# Side-chain changes in an antibody Fv modelled against a HEPN domain-containing protein

The target was a HEPN domain-containing protein from Chloroflexota: MNSRHTWQQEYQSEIEHAELARLNGNAGMARVCARRAAGIVIGEYLARHGYSKLTHSAYDRIALFNRLPEVDQGLKIIAQHFLLKVNKNHEFAQDLDLIKDAQILKKTLLTNEN

The starting Fv, numbered sequentially along each chain, was: VH: QVQLQQPGTDLVKPGASVKLSCKASGYTFTGSYMHWVKQRPGQGLEWIGNIFPEYGLTNQNEKFKNKATLTVDKSSSTAYMHLSSLTSEDSAVYYCAIGYNPGSYWGQGTTLTVSS VL: DIVMTQSQKFMSTSVGDRVSVTCKASQNELSLQAWYQQKPGQSPKALIYSASKRYSGVPDRFTGSGSGTDFTLTISDVQSEDLTEYFCEQVSADTDTFGGGTKLEIK

Predicted starting complex, target first:
Amino acid sequence: MNSRHTWQQEYQSEIEHAELARLNGNAGMARVCARRAAGIVIGEYLARHGYSKLTHSAYDRIALFNRLPEVDQGLKIIAQHFLLKVNKNHEFAQDLDLIKDAQILKKTLLTNEN
Amino acid sequence: QVQLQQPGTDLVKPGASVKLSCKASGYTFTGSYMHWVKQRPGQGLEWIGNIFPEYGLTNQNEKFKNKATLTVDKSSSTAYMHLSSLTSEDSAVYYCAIGYNPGSYWGQGTTLTVSS
Amino acid sequence: DIVMTQSQKFMSTSVGDRVSVTCKASQNELSLQAWYQQKPGQSPKALIYSASKRYSGVPDRFTGSGSGTDFTLTISDVQSEDLTEYFCEQVSADTDTFGGGTKLEIK
Repeated sequence: MNSRHTWQQEYQSEIEHAELARLNGNAGMARVCARRAAGIVIGEYLARHGYSKLTHSAYDRIALFNRLPEVDQGLKIIAQHFLLKVNKNHEFAQDLDLIKDAQILKKTLLTNEN
Repeated sequence: QVQLQQPGTDLVKPGASVKLSCKASGYTFTGSYMHWVKQRPGQGLEWIGNIFPEYGLTNQNEKFKNKATLTVDKSSSTAYMHLSSLTSEDSAVYYCAIGYNPGSYWGQGTTLTVSS
Repeated sequence: DIVMTQSQKFMSTSVGDRVSVTCKASQNELSLQAWYQQKPGQSPKALIYSASKRYSGVPDRFTGSGSGTDFTLTISDVQSEDLTEYFCEQVSADTDTFGGGTKLEIK
């Protein structure tokens, strides 16, 4: 942990770890890192909208985000991708790019600060 | 305009099963949780569970785990709740509901009567 | 599982008064808490989501407040149509829990 820690740095780190895991054929780790990246984005969104003392669980943040009535339904569908049961056969994951999904959530929910 | 249409009444015998329906219109059916709520006469609201229609993902109150099964038909924008092994304790009004900005929408409720 | 307790089943008030309906959660959860109004013979109507945000069309005399385990619905300038039943709800990641309800009655 260093003094320059930000949600943007944590998000970028998880995206990079997800990309590396995917390149190395580790689909499980790629999904975990992508979910963490989505959890960071959604956590920042929730904090900006007055939801303090949130759980640290990425899964719980994403699940709660999908319960918010003000959230666009298209974003809820994208966020649900991170809540799908991980099975050993990967049948759902083949049609889903969770890294891209996390990037869409960031772009749509948060102002680009670069 | 968002609408949730439920049949008004259903009368069934103890021990039977019933499938309650909730037909949705006026919003993207697959992108919002559909909730089911029970209310016995003169009593409060009891959450049964919900389903996210795009993927069929459900959450359920543990109390109803072996009583209610939630499903959807995406092609008809209809949610279903199957209630099994009916007893007089199952006599109630059953609502479907969603939260969708700018509002919250509830069906009219189905009054289920379980009587010999 | 979270238990939501509305300790007063009945409360007396008068038109024009300010009244507060309280609700207590058994565990400190996220502030995804809601309030509903139900008139006799009608479906519930959502008033408040996320503890303090009003749904569209809900009069601003209805105010939600609280966090952690203690939540309050305050009705200022009570109207005759407000003399009905109110339910709190706690929304968690995978469950919803309603309180037992509080009926507002004329004093």

All structures and outcomes here came from a structure prediction model rather than from measurement, and real binding may differ.

Step 1. Light-chain D96R made binding far less likely, by the model. In the starting Fv, which served as the first working design, this CDR-L3 aspartate formed a salt bridge with target R67. The variant could not be placed reliably, probably because two positive charges would now face each other.

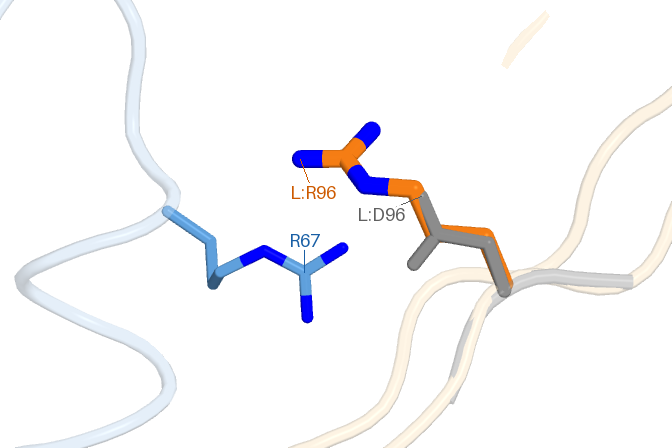
Light-chain D96R laid onto the earlier pose near target R67, with the old side chain gray, the new one orange and the target blue. Here and below, any dashes link polar atoms that lie close in one sampled model; the text goes by what most predictions agree on, which may be fewer bonds.

Step 2. Heavy-chain Y100R/N101S with light-chain T95Q was far less likely to bind than the working design. In CDR-H3, Y100 had rested against target Q73, while N101 lay against E70 and shared a backbone hydrogen bond with P69. Light-chain T95 had only grazed target R67. The model found no dependable arrangement for the variant, and the loss could not be assigned to any one change.

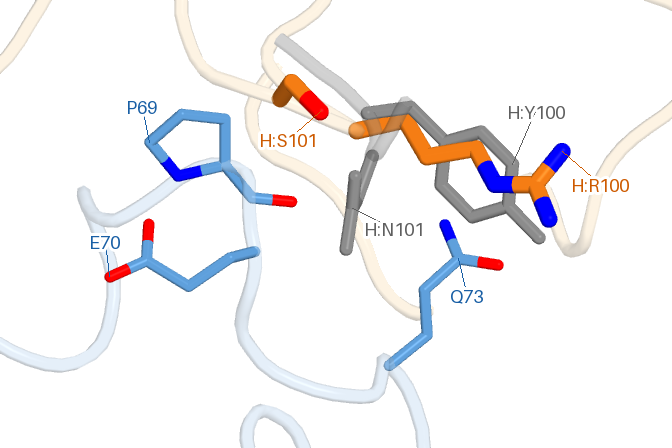
Heavy-chain Y100R/N101S laid onto the earlier pose, with target P69, E70 and Q73.

Step 3. Heavy-chain F52Y sharply lowered the predicted chance of binding. The CDR-H2 phenylalanine had packed against target K76, I77 and Q80 along a helix, whereas the variant's placement was uncertain. That snug site may have offered the added hydroxyl neither room nor a partner.

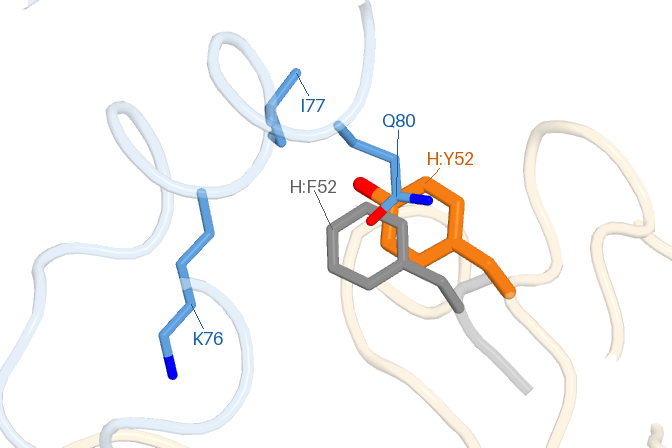
Heavy-chain F52Y beside target K76, I77 and Q80.

Step 4. With heavy-chain S32F, the model found binding far less likely and gave no trustworthy complex. The CDR-H1 serine had hydrogen-bonded to target Q73. A phenyl ring could not supply that bond and may also have crowded the helix.

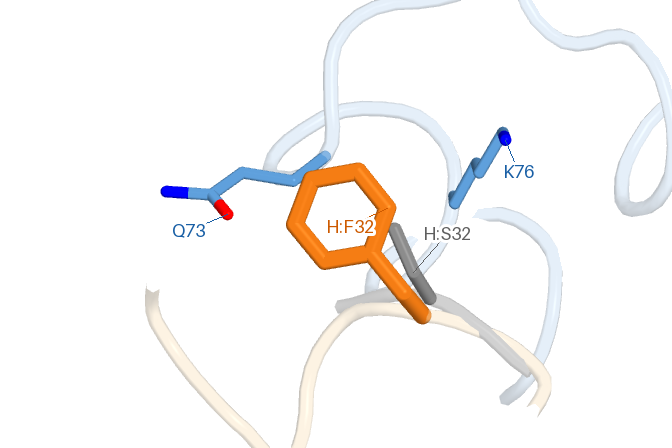
Heavy-chain S32F with target Q73 and K76.

Step 5. Heavy-chain Y55F with light-chain Y55F/S92N left predicted binding about as likely as before, so the starting Fv remained the working design. Heavy-chain F55, in CDR-H2, lost a hydrogen bond to target H81 but still covered I77, Q80, H81 and L84. Light-chain F55 stayed against target P69, and light-chain N92 kept the backbone hydrogen bond to target R67. Neither tyrosine hydroxyl appeared essential.

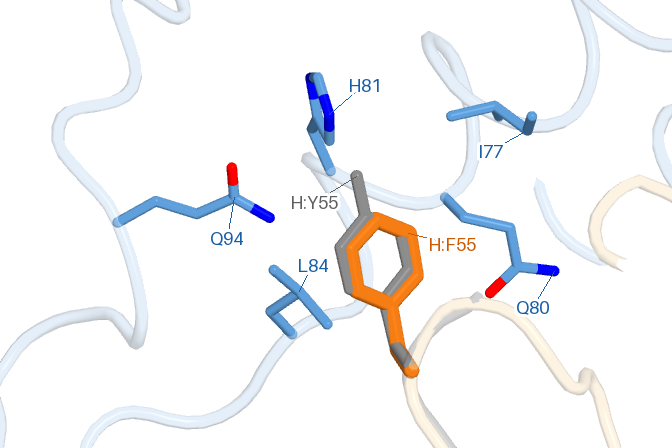
Heavy-chain Y55F among target I77, Q80, H81, L84 and Q94.

Step 6. Heavy-chain P102Y made the Fv more likely to bind, by the model, and entered the working design. The CDR-H3 proline had made no consistent contact. Tyrosine formed a backbone-to-backbone hydrogen bond with target P69 and took over the packing against target E70 from heavy-chain N101. Because proline lacks an amide hydrogen, the benefit may have come from the backbone as well as the ring.

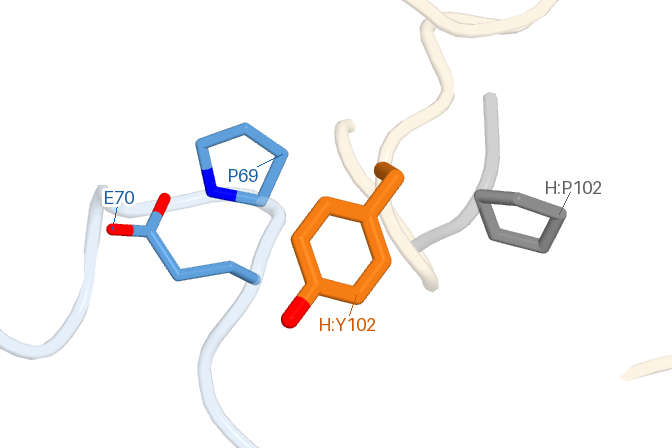
Heavy-chain P102Y next to target P69 and E70.

Step 7. Heavy-chain Y100P was far less likely to bind and was dropped. The tyrosine had leaned on target Q73, and the model could not settle on a position for the variant. Proline removed the aromatic surface and may have distorted the adjoining CDR-H3 backbone that bonded to target P69.

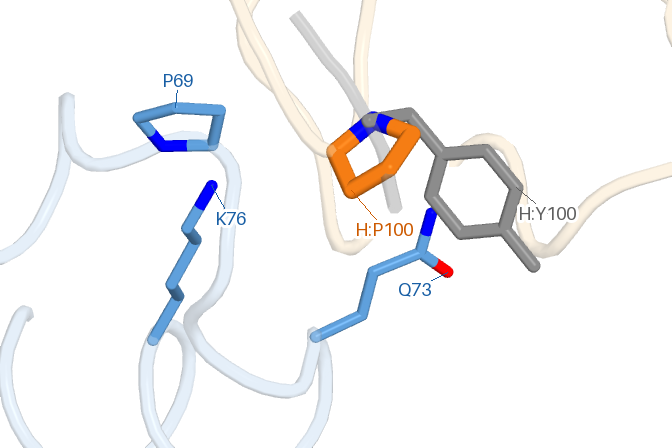
Heavy-chain Y100P with target P69, Q73 and K76.

Step 8. Heavy-chain Y55V scarcely altered the modelled likelihood of binding and was not kept. Valine retained target Q80 and L84 but gave up I77, H81 and Q94, including the hydrogen bond to H81. Heavy-chain E54 came to lie against target I77, perhaps compensating for the missing ring.

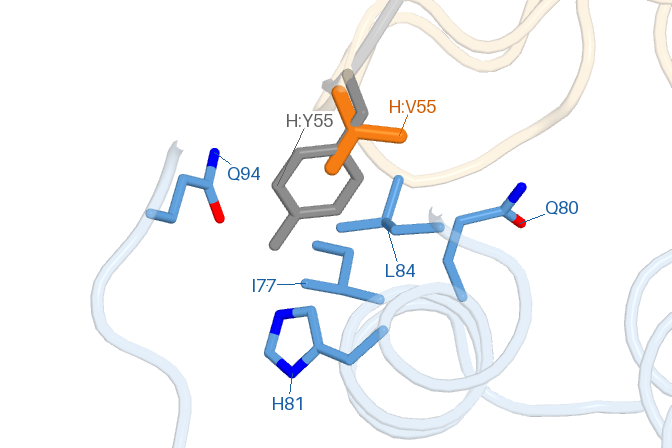
Heavy-chain Y55V among target I77, Q80, H81, L84 and Q94.

Step 9. Light-chain L30I was about as likely to bind as the working design, which stayed unchanged. The CDR-L1 leucine had touched target L54 and L64, while isoleucine reached only L54. Losing this hydrophobic contact seemed to cost little in the model.

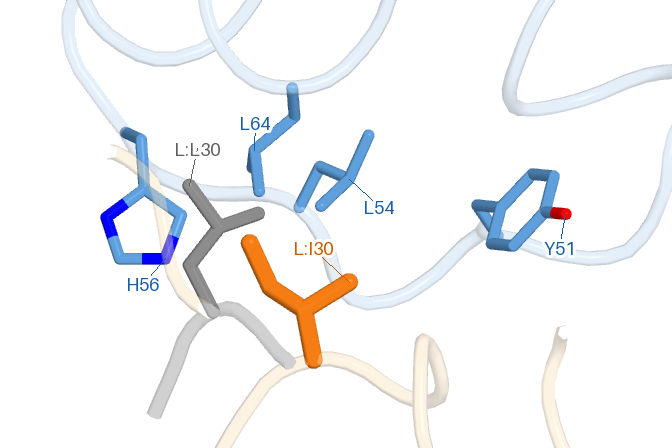
Light-chain L30I, with the old binder laid onto the new pose, near target Y51, L54, H56 and L64.

Step 10. Heavy-chain L57N raised the predicted likelihood of binding and was carried forward. In the working design, this CDR-H2 leucine had only brushed target Q80 and L83, and asparagine lay just as lightly against Q80 and L84. These contacts did not explain the gain, although a polar amide might suit a partly exposed position.

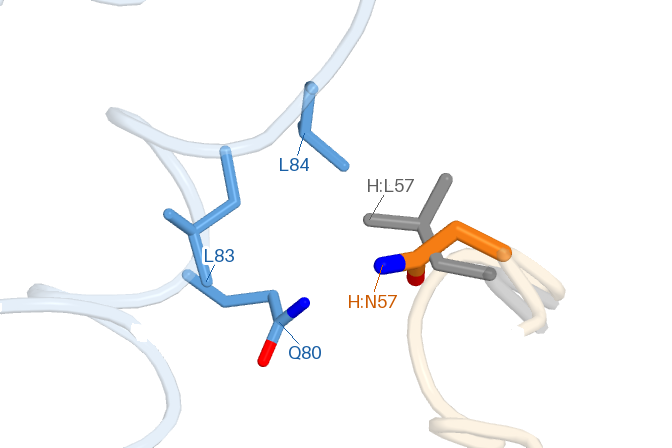
Heavy-chain L57N near target Q80, L83 and L84.

Step 11. Heavy-chain T30S/Y33G/Y55F made modelled binding far less likely and was discarded. In CDR-H1, position 30 remained marginal, but glycine erased Y33's packing against target N66 and R67 and its hydrogen bond to Q80. Heavy-chain F55 held only target Q80 and H81, and heavy-chain F52 exchanged target K76 and I77 for N66. Since Y55F had been tolerated in step 5, Y33G was the likeliest cause, though it was not tested alone.

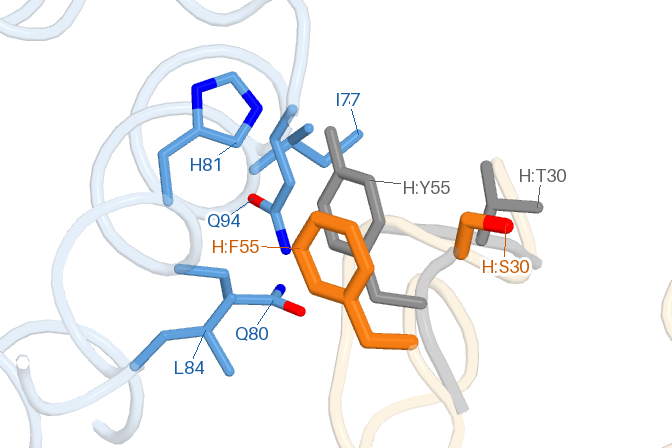
Heavy-chain T30S/Y55F with target I77, Q80, H81, L84 and Q94.

Step 12. Heavy-chain Y55V with light-chain V91W/A93V left the predicted chance of binding about level and was not adopted. Heavy-chain V55 and E54 behaved as in step 8. In CDR-L3, W91 rested on target R67 as valine had, and V93 extended from target D60 to Y59 and L64. Light-chain Y49 also gained packing against target E70. The added contacts brought no net benefit.

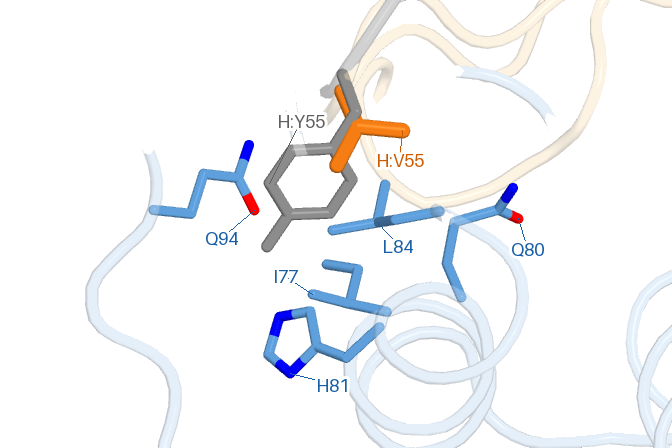
Heavy-chain Y55V beside target I77, Q80, H81, L84 and Q94.

Step 13. Light-chain A93M was less likely to bind, by the model, and was set aside. Both residues lay against target D60, so the contacts gave no clear reason. A long, flexible side chain may have been costly to confine beside a carboxylate when it found no new partner.

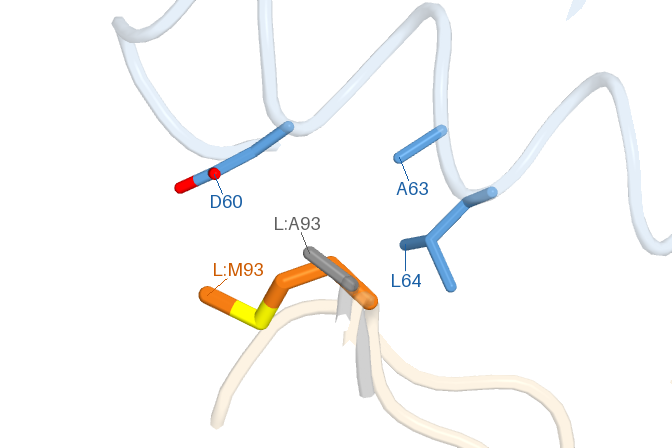
Light-chain A93M with target D60, A63 and L64.

Step 14. Heavy-chain S32D with light-chain L30F/S92T made predicted binding more likely, and all three changes joined the working design. Heavy-chain D32 preserved the hydrogen bond to target Q73, packed against Q73 and K76, and added a salt bridge to K76. Light-chain F30 kept the contacts leucine had by then with target K53, L54, T55 and L64, and spread onto D60 and R61. Light-chain T92, like the serine it replaced, only skimmed target L64 and R67, while light-chain K53 gained packing against target Y51. The charge pair and the broader ring were both plausible contributors, but neither was tested alone.

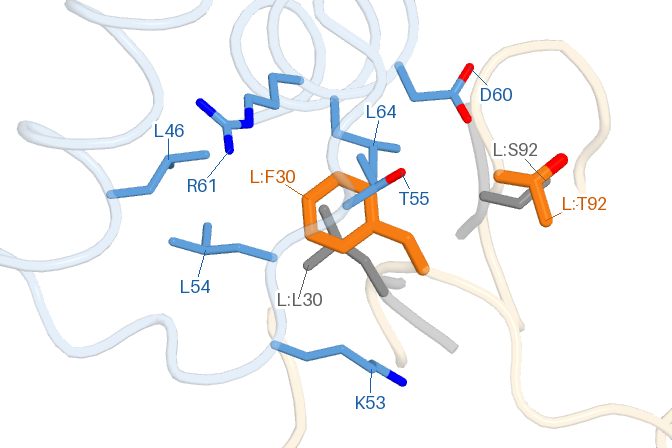
Light-chain L30F/S92T among target L46, K53, L54, T55, D60, R61 and L64.

Step 15. Light-chain V91I left binding about equally likely in the model and was not retained. Either side chain packed against target R67, while light-chain K53 lost its packing against target Y51. The extra carbon apparently offered nothing that valine lacked.

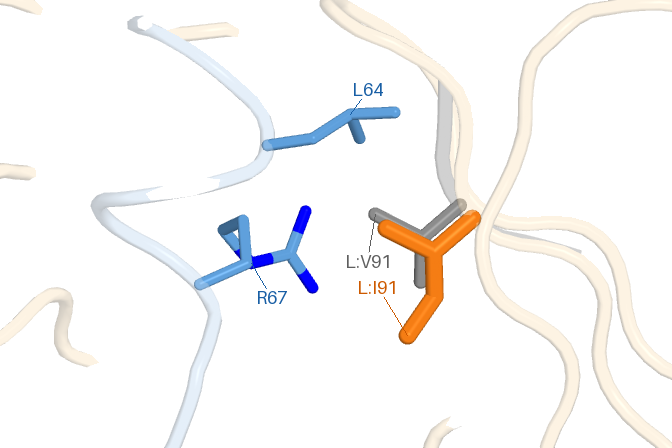
Light-chain V91I near target L64 and R67.

Step 16. Heavy-chain D32S/Y33Q/N101G was far less likely to bind, by the model, and was rejected. S32 lost the salt bridge to target K76 and the hydrogen bond to Q73. Q33 hydrogen-bonded to target R67, but lacked the ring's packing there and its bond to Q80. G101 kept the backbone bond to target P69. Heavy-chain F52 traded target K76 and I77 for L83, and heavy-chain Y55 also left I77. The resemblance to step 11 suggested that Y33 helped hold CDR-H2 against the helix, though the three changes could not be separated.

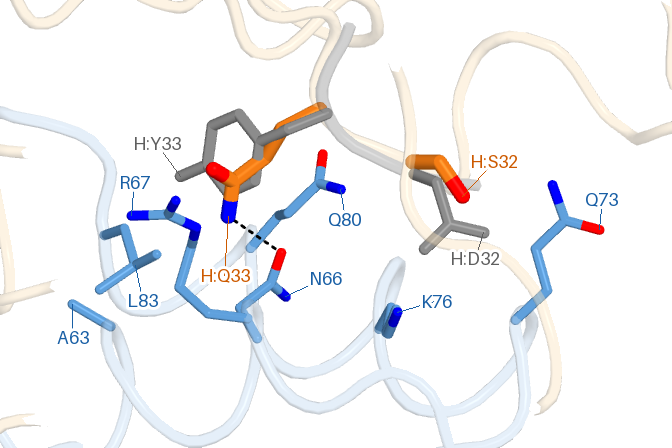
Heavy-chain D32S/Y33Q with target A63, N66, R67, Q73, K76, Q80 and L83.

The best design was that of step 14, carrying heavy-chain S32D/L57N/P102Y and light-chain L30F/S92T. By the model, it was far more likely to bind than the starting Fv, and its interface was predicted with confidence.

Its sequence was: VH: QVQLQQPGTDLVKPGASVKLSCKASGYTFTGDYMHWVKQRPGQGLEWIGNIFPEYGNTNQNEKFKNKATLTVDKSSSTAYMHLSSLTSEDSAVYYCAIGYNYGSYWGQGTTLTVSS VL: DIVMTQSQKFMSTSVGDRVSVTCKASQNEFSLQAWYQQKPGQSPKALIYSASKRYSGVPDRFTGSGSGTDFTLTISDVQSEDLTEYFCEQVTADTDTFGGGTKLEIK

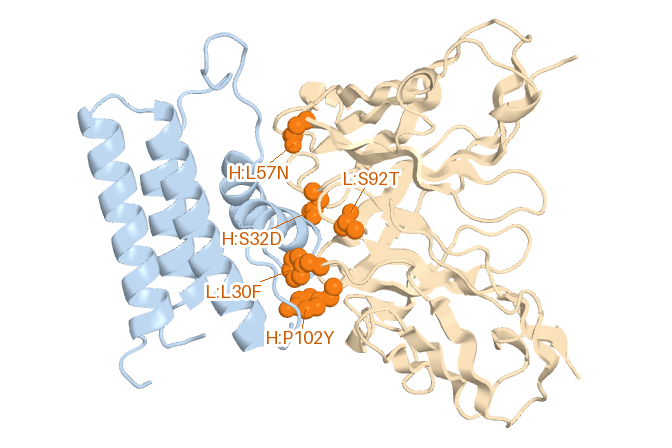
The final complex, with the target pale blue, the binder pale orange and side chains that differ from the start as orange spheres.

Along the target helix from Q73 to L83, the predictions favored heavy-chain F52 and Y100, probably Y33, and a small polar residue at heavy-chain 32, with aspartate able to pair with target K76. At the edge of this patch, they preferred asparagine to leucine at heavy-chain 57. At target P69 and E70, they favored CDR-H3 backbone hydrogen bonds and tyrosine over proline at heavy-chain 102. They also favored an acidic light-chain 96 opposite target R67 and, less certainly, an aromatic light-chain 30 across target L54 and L64.

Heavy-chain 55 and light-chain 91 accepted other hydrophobic residues without gain. The predictions disfavored a positive charge at light-chain 96 and methionine at light-chain 93. In the heavy chain, they disfavored an added hydroxyl at 52, a bulky ring at 32, proline at 100, and the combinations that removed Y33.